The surface this nanobody covers is a patch of beta strands, together with the loop that trails from them toward the C-terminus of the target, a single-stranded DNA-binding protein from Sphingobacteriaceae. All the structures and effects on binding we discuss come from computer prediction, and none from the bench.

Here is the target: MYSNTGLNKVILVGYITREPRLHTYKDNSQQLVFTITTNEIIRSNNGEIEHTENHHIKIDTNHSALKHITLKKGDMVYVQGKLQTTAHIDEQHIKRYKTEVVANAIEFFKSSLPESLVQDIPQ

And here is the starting nanobody: QVQLVESGGGLVQPGGRLRLSCAASGFNFLVATMQWYRQSPGTERELVAAIQVIFGKTDYGDSVKGRFTISRDNAKTTVYLEMNSLKPEDTATYYCSAENSRGQYWGRGTQVTVSS

The predicted pose of the binder on its target:
Amino acid sequence: MYSNTGLNKVILVGYITREPRLHTYKDNSQQLVFTITTNEIIRSNNGEIEHTENHHIKIDTNHSALKHITLKKGDMVYVQGKLQTTAHIDEQHIKRYKTEVVANAIEFFKSSLPESLVQDIPQ
Amino acid sequence: QVQLVESGGGLVQPGGRLRLSCAASGFNFLVATMQWYRQSPGTERELVAAIQVIFGKTDYGDSVKGRFTISRDNAKTTVYLEMNSLKPEDTATYYCSAENSRGQYWGRGTQVTVSS
């Protein structure tokens, strides 16, 4: 039995900070591409530093994870996927690397805890 | 299909302890805020505890702070409520709830009775 020899898993929660765009490949397949920004506090002996990181996300437009959702700038989302690094030669003949997250799950994320209000319980 | 199955309820003496469990399935556990609510007959349902699953951020109702602890096990997609120093006033049906951007879902509840 042949199996994978590694694990490539990424989980991100953050805000979409650039409007999602379509990218069409030569075989007419399309991917939705967008940027998620994550924010964290890095704590050290000398205090706290706020760090932000931009993550480039892509997902095939026909992927089931996009069923019934529309993503826009400002949405807070959960993304699960894997890292993929590709290379290309730019117009100055310099090899450039691009690391992206290939998503397989996307969900809207609700960032607040519930209030202590009375609610009806479904029967 | 979302399922929330509570267990661990029962009868306990004042000052005793119980641990409730809520096994969750049918949704992405990590994006949820998991909650415990309780309701006694003739009263309105009240929020007891909440945990934002992915970050572990918690909050508690005033009447249970310091006595109850909410926690989760991501691998088992299960939420717990550890109840200590139980009082007769804690007698209620305890409901597990999951909330995400699509709505709020409920279990069928488990009974906790605190009496001598």
């Amino acid at each position: 039995m042949y199996s994978n020899t590694g694990l490539n898993k990424v989980i991100l929660v953050g805000y979409i900070t650039r409007e999602p765009r379509l990218h069409t490949y030569k075989d007419n397949s399309q991917q939705l591409v967008f940027t998620i920004t994550t924010n964290e506090i890095i704590r050290s002996n000398n205090g706290e530093i706020e760090h932000t990181e931009n993550h480039h996300i892509k997902i095939d437009t026909n992927h089931s994870a996009l069923k019934h959702i529309t993503l826009k700038k400002g949405d807070m989302v959960y993304v699960q996927g894997k890292l993929q690094t590709t290379a290309h030669i730019d117009e100055q003949h310099i090899k450039r690397y691009k690391t992206e997250v290939v998503a397989n799950a996307i969900e809207f994320f609700k960032s607040s805890l519930p209030e202590s209000l009375v609610q009806d319980i479904p029967q | 299909q979302v399922q929330l199955v509570e267990s661990g309820g029962g009868l306990v003496q004042p000052g005793g302890r119980l641990r409730l469990s809520c096994a969750a399935s049918g949704f992405n556990f990590l994006v949820a805020t998991m909650q415990w609510y309780r309701q006694s007959p003739g009263t309105e349902r009240e929020l007891v505890a909440a945990i934002q699953v992915i970050f572990g951020k918690t909050d508690y109702g005033d009447s249970v702070k310091g006595r109850f602890t909410i926690s989760r096990d991501n691998a088992k997609t299960t939420v717990y409520l550890e109840m200590n120093s139980l009082k007769p006033e804690d007698t209620a049906t305890y409901y597990c709830s999951a909330e995400n951007s699509r709505g709020q879902y409920w279990g069928r509840g488990t009974q906790v009775t605190v009496s001598s």

Numbering runs sequentially along each chain, with no antibody scheme. At the outset, the binder's CDR1 and CDR2 cover target Y78 and F109, CDR3 meets F108 and K110, and several binder residues gather around target P114. Mutations are always in the binder, and each variant is compared with the best design so far, which we call the reference.

We begin with N to P at position 28 and Q to E at position 104, and the variant ranks far worse. N28, in CDR1, rests against target Y78, while Q104 has no lasting contact. The binder can no longer be placed reliably, perhaps because proline constrains the loop.

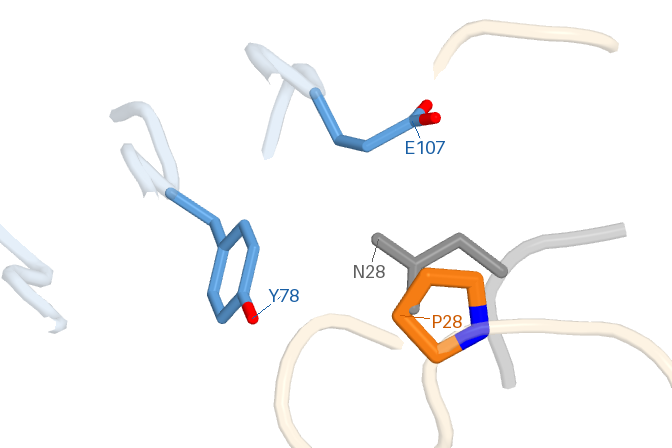
N to P at position 28 near target Y78 and E107, with the old side chain gray, the new one orange and target residues blue. Each close-up shows one of several predicted models, with close polar atoms joined by dashes; only those that persist from model to model count as bonds in the text.

Changing T to F at position 58 and Q to N at position 104 leaves the ranking about level. Either residue at 58 only grazes target L113, and 104 stays out of contact, so both look peripheral.

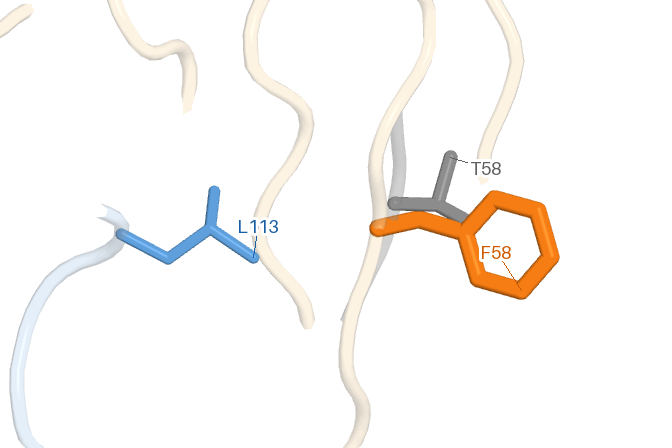
T to F at position 58, beside target L113.

N to R at position 28, with S to T at position 101, is expected to hurt badly. The original residues touch target Y78 and F108, respectively. Both replacements add bulk, and no dependable pose emerges.

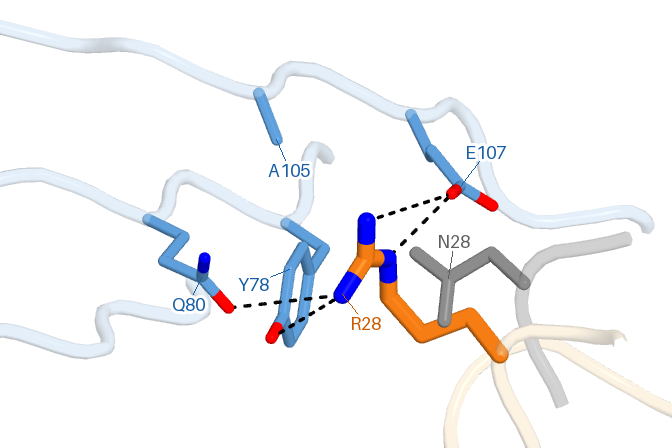
N to R at position 28, near target Y78, Q80 and E107.

Next come L to V at position 30 and R to Y at position 102, which rank much worse. L30 lies on target Y78, and R102 brushes E107. Shortening one and removing the other's charge could each matter, but the pose is too uncertain to tell.

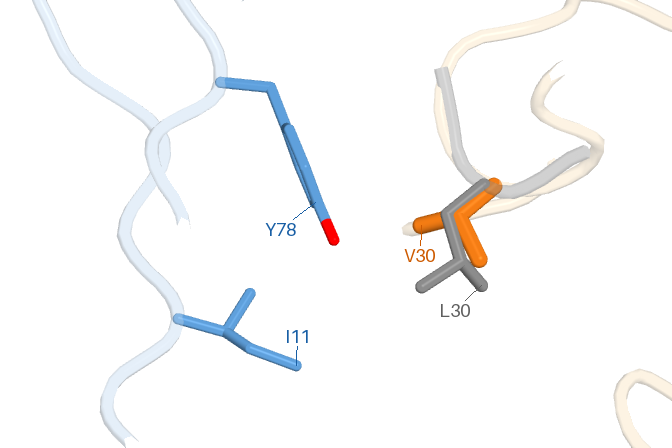
L to V at position 30, near target I11 and Y78.

With T to W at position 33 and A to Y at position 50, the variant ranks better. Both small residues used to touch target P114. Now the pose shifts: W33 lies against K110, S112 and L113 and hydrogen-bonds to the K110 backbone, while Y50 meets L113 and L117. Broader coverage of the loop may outweigh the losses, which include binder Q52's bond to the S111 backbone. This becomes the reference.

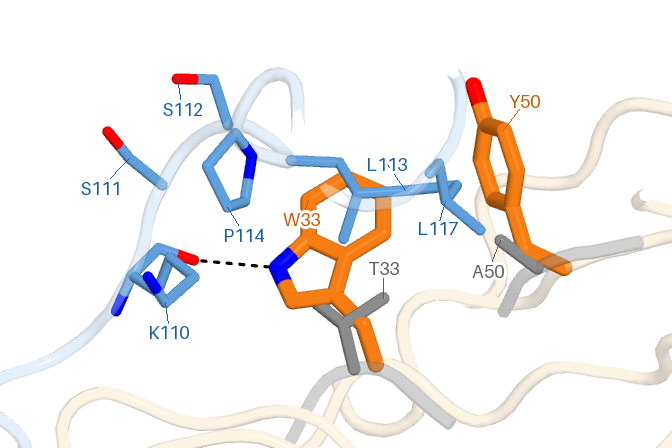
T to W at position 33 and A to Y at position 50, along target K110 to P114 and L117.

Q to L at position 35 and Y to W at position 50 make no appreciable difference to the ranking. L35 settles against target L113, and W50 keeps L113 but gives up L117. Gains and losses may cancel, and we keep Q35 and Y50.

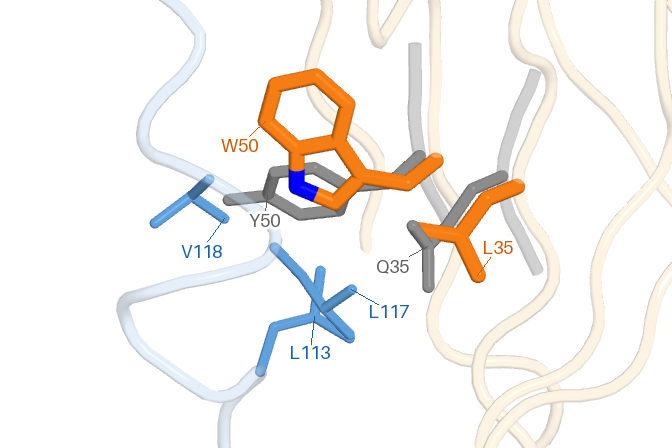
Q to L at position 35 and Y to W at position 50, near target L113, L117 and V118.

For W to V at position 33 with Y to M at position 50, the ranking is far worse. V33 retains only target L113, without the backbone bond, and M50 trades the leucines for P114. Removing both rings probably leaves the loop poorly covered.

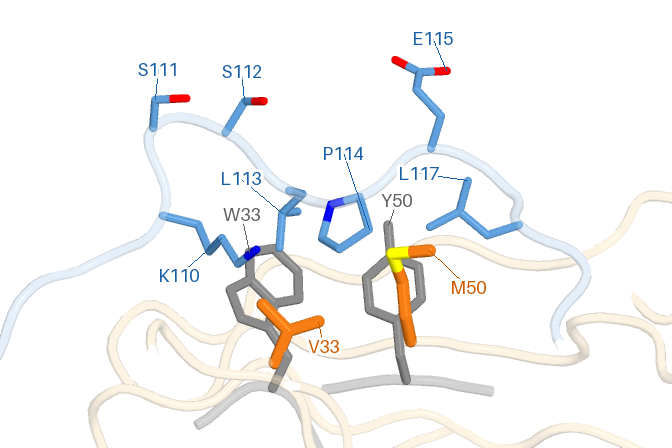
W to V at position 33 and Y to M at position 50, along target K110 to E115 and L117.

In CDR3, E to K at position 99 and N to V at position 100 are expected to hurt greatly. E99 touches target K110 and P114, whereas K99 keeps only P114, and binder S101 leaves F108. Position 100 skims K110 either way, so repulsion between the lysines is a plausible cause.

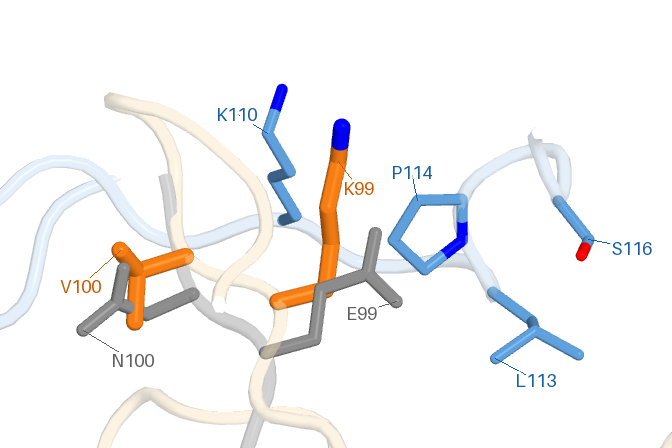
E to K at position 99 and N to V at position 100, near target K110, L113 and P114.

The variant with Q to R at position 52 and N to S at position 100 ranks worse. Position 100 remains marginal. R52 improves on glutamine's faint contacts, reaching target F109 and bonding to the K110 backbone, but binder W33 loses its hold on K110. The two may compete for that spot.

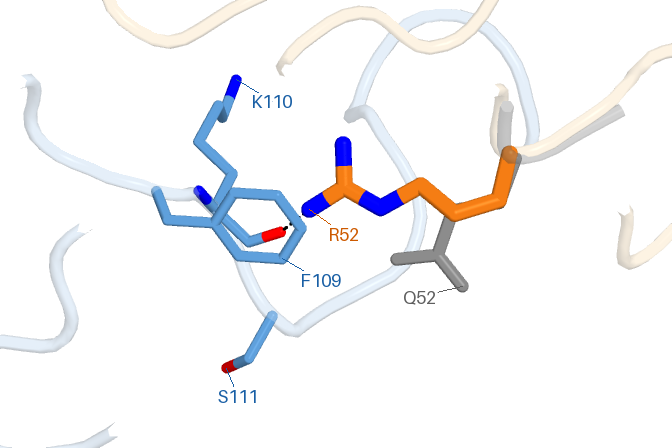
Q to R at position 52, beside target F109, K110 and S111.

Pairing Q to E at position 52 with F to V at position 55 ranks much worse, with no trustworthy placement. F55 covers target V13 and F109, a hydrophobic patch that valine may be too short to fill, though the new charge could also contribute.

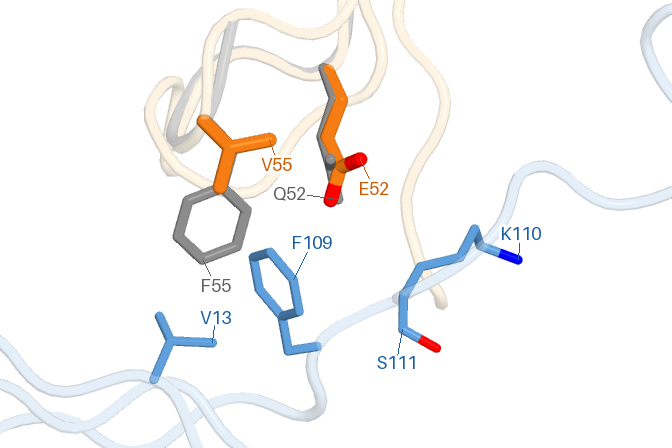
Q to E at position 52 and F to V at position 55, laid onto the reference pose near target V13, F109 and K110.

Now take L to N at position 30 and W to T at position 33, which are expected to help. N30 keeps leucine's contact with target Y78 and adds a hydrogen bond to it. T33 gives up tryptophan's contacts and returns to P114, and as the pose shifts, binder Q35, L47 and Y50 join it there. We cannot divide the credit, but both mutations pass into the new reference.

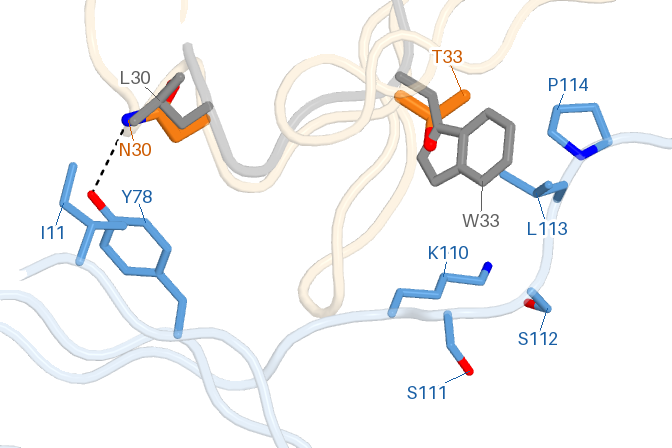
L to N at position 30 and W to T at position 33, with target Y78 and K110 to P114.

N to V at position 28 plus I to L at position 54 ranks far worse, and the pose becomes uncertain. In this reference, N28 hydrogen-bonds to target E107, which valine's side chain cannot do, and I54 sits against F109.

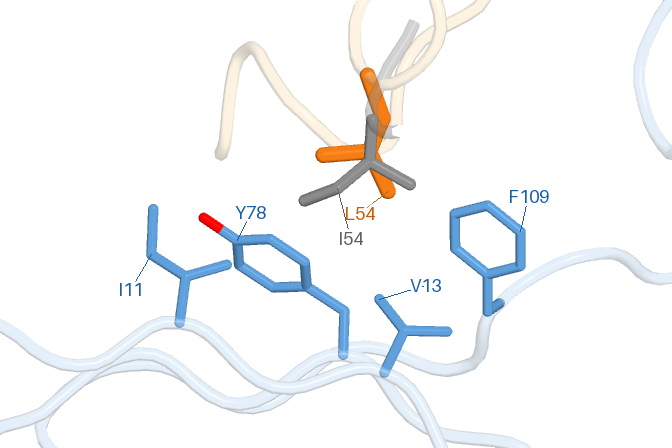
I to L at position 54, near target V13, Y78 and F109.

From Q to Y at position 52 and S to Q at position 101, we get a much worse ranking. Q52 now touches target L113, and S101 bonds to the F108 backbone. Larger residues may crowd these sites, but there is no reliable structure to check.

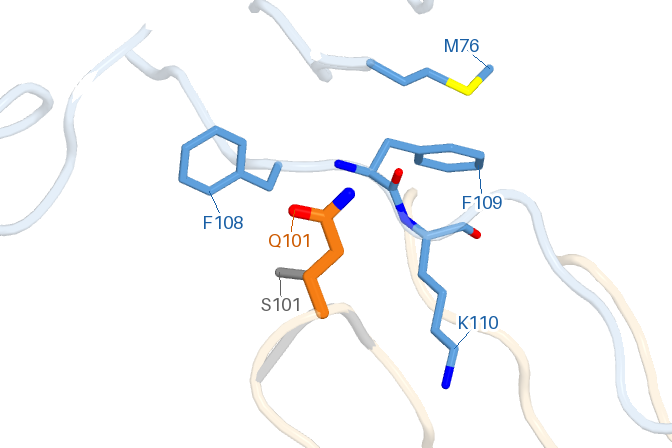
S to Q at position 101, laid onto the reference pose near target F108, F109 and K110.

I to L at position 54 with K to D at position 57 is expected to hurt severely. L54 moves off target F109 toward V13 and Y78, and the short aspartate loses lysine's contact with L113. Both variants carrying L54 fare badly, suggesting that shape matters here as well as hydrophobicity.

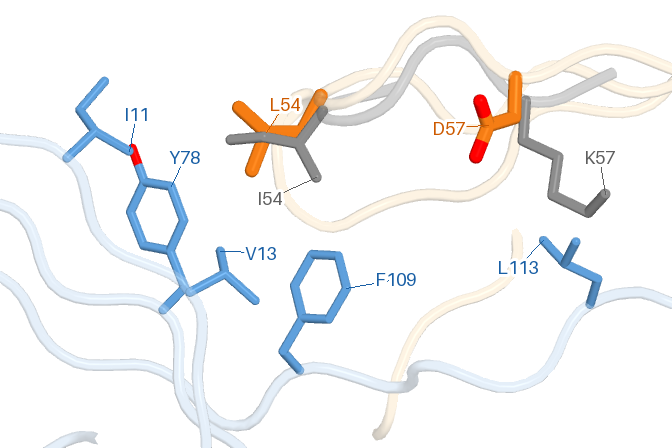
I to L at position 54 and K to D at position 57, near target V13, Y78, F109 and L113.

When we change F to L at position 55 and S to Q at position 101, the design ranks worse. L55 holds target F109 but loses V13. Q101 touches F108 and K110 without serine's backbone bond, and binder R102 loses its salt bridge to E107.

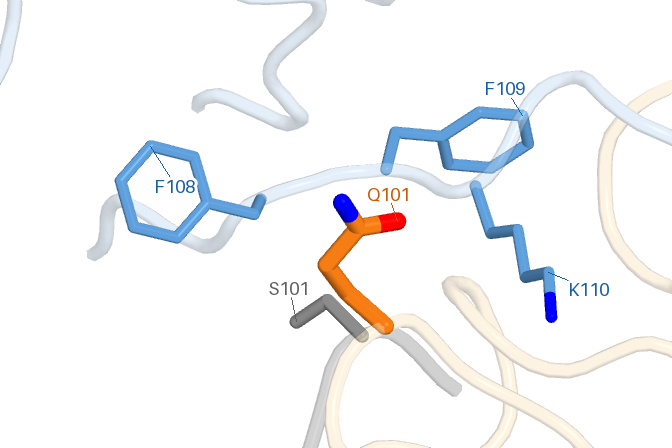
S to Q at position 101, beside target F108, F109 and K110.

V to I at position 31 and Y to A at position 50 together rank far worse. I31 meets the same target residues as valine, Y78, E107 and F109, although binder N28 no longer rests against E107. A50 keeps P114 but loses L113, as does binder Q52.

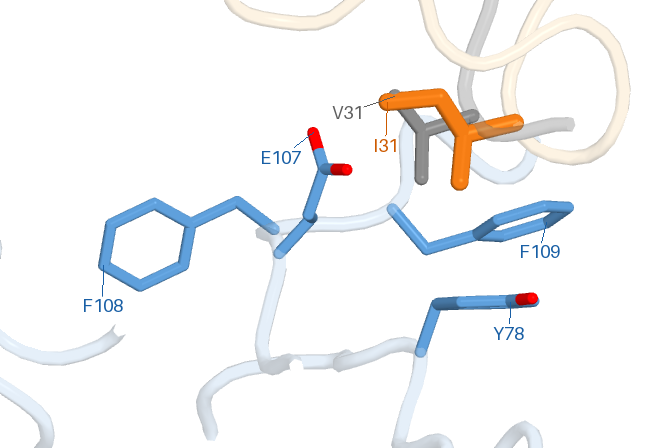
V to I at position 31, among target Y78, E107 and F109.

Y to A at position 50, this time with N to D at position 100, ranks worse. Target L113 again loses its tyrosine partner, while position 100 still only grazes K110. The shared loss points to the ring's value, and the milder drop hints that I31 carried its own cost.

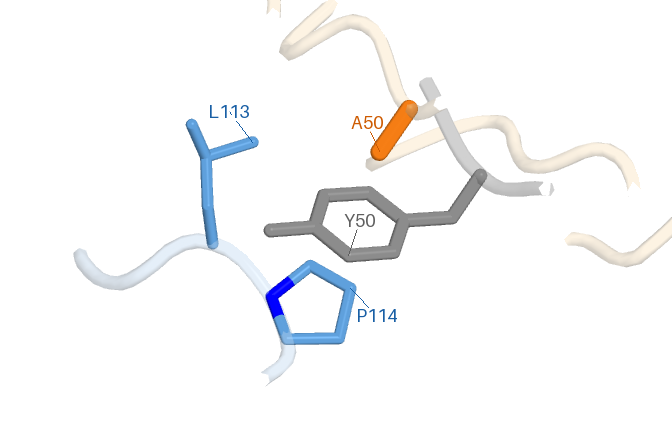
Y to A at position 50, beside target L113 and P114.

N to D at position 28 and S to D at position 101 are expected to hurt heavily, and leave no credible pose. Aspartate is poorly suited to replace the hydrogen bonds to target E107 and the F108 backbone, and E107 may repel the added charge.

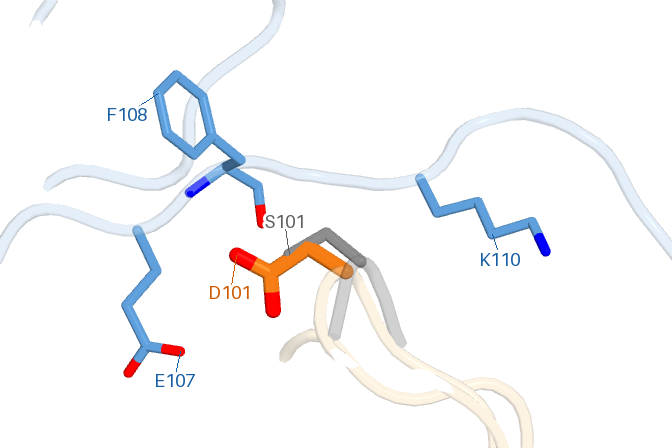
S to D at position 101, laid onto the reference pose near target E107, F108 and K110.

The best design overall therefore differs from the start by L to N at position 30 and A to Y at position 50. It ranks far better, and its interface is predicted with confidence.

Its sequence is: QVQLVESGGGLVQPGGRLRLSCAASGFNFNVATMQWYRQSPGTERELVAYIQVIFGKTDYGDSVKGRFTISRDNAKTTVYLEMNSLKPEDTATYYCSAENSRGQYWGRGTQVTVSS

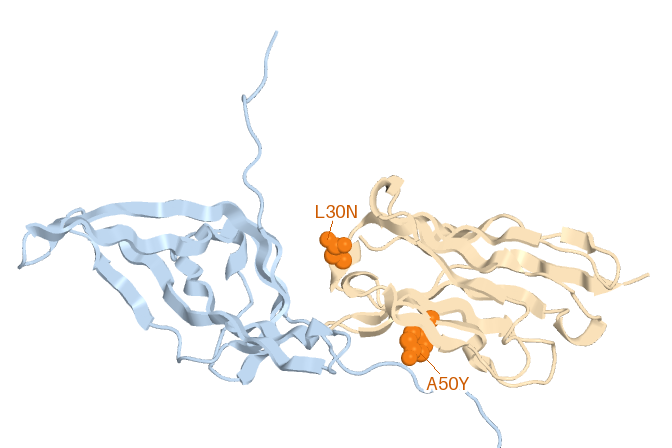
The final complex, with the target pale blue, the binder pale orange and side chains that differ from the start as orange spheres.

So what does this target want? Over the strands, the predictions favor a hydrophobic core from binder V31, I54 and F55, covering target V13, Y78 and F109. Around it they favor compact hydrogen-bonding residues: N28 for target E107, N30 for Y78 and S101 for the F108 backbone. Binder E99 and R102 supply opposite charges for target K110 and E107. Along the loop, they favor an aromatic ring at 50 against target L113 and P114, supported by binder T33, Q35, L47, Q52 and K57.

Since the mutations come in pairs, the cautions are inferences: avoid replacing N28, enlarging S101, shrinking 50 or 55, reshaping I54, or putting like charges opposite target E107 and K110.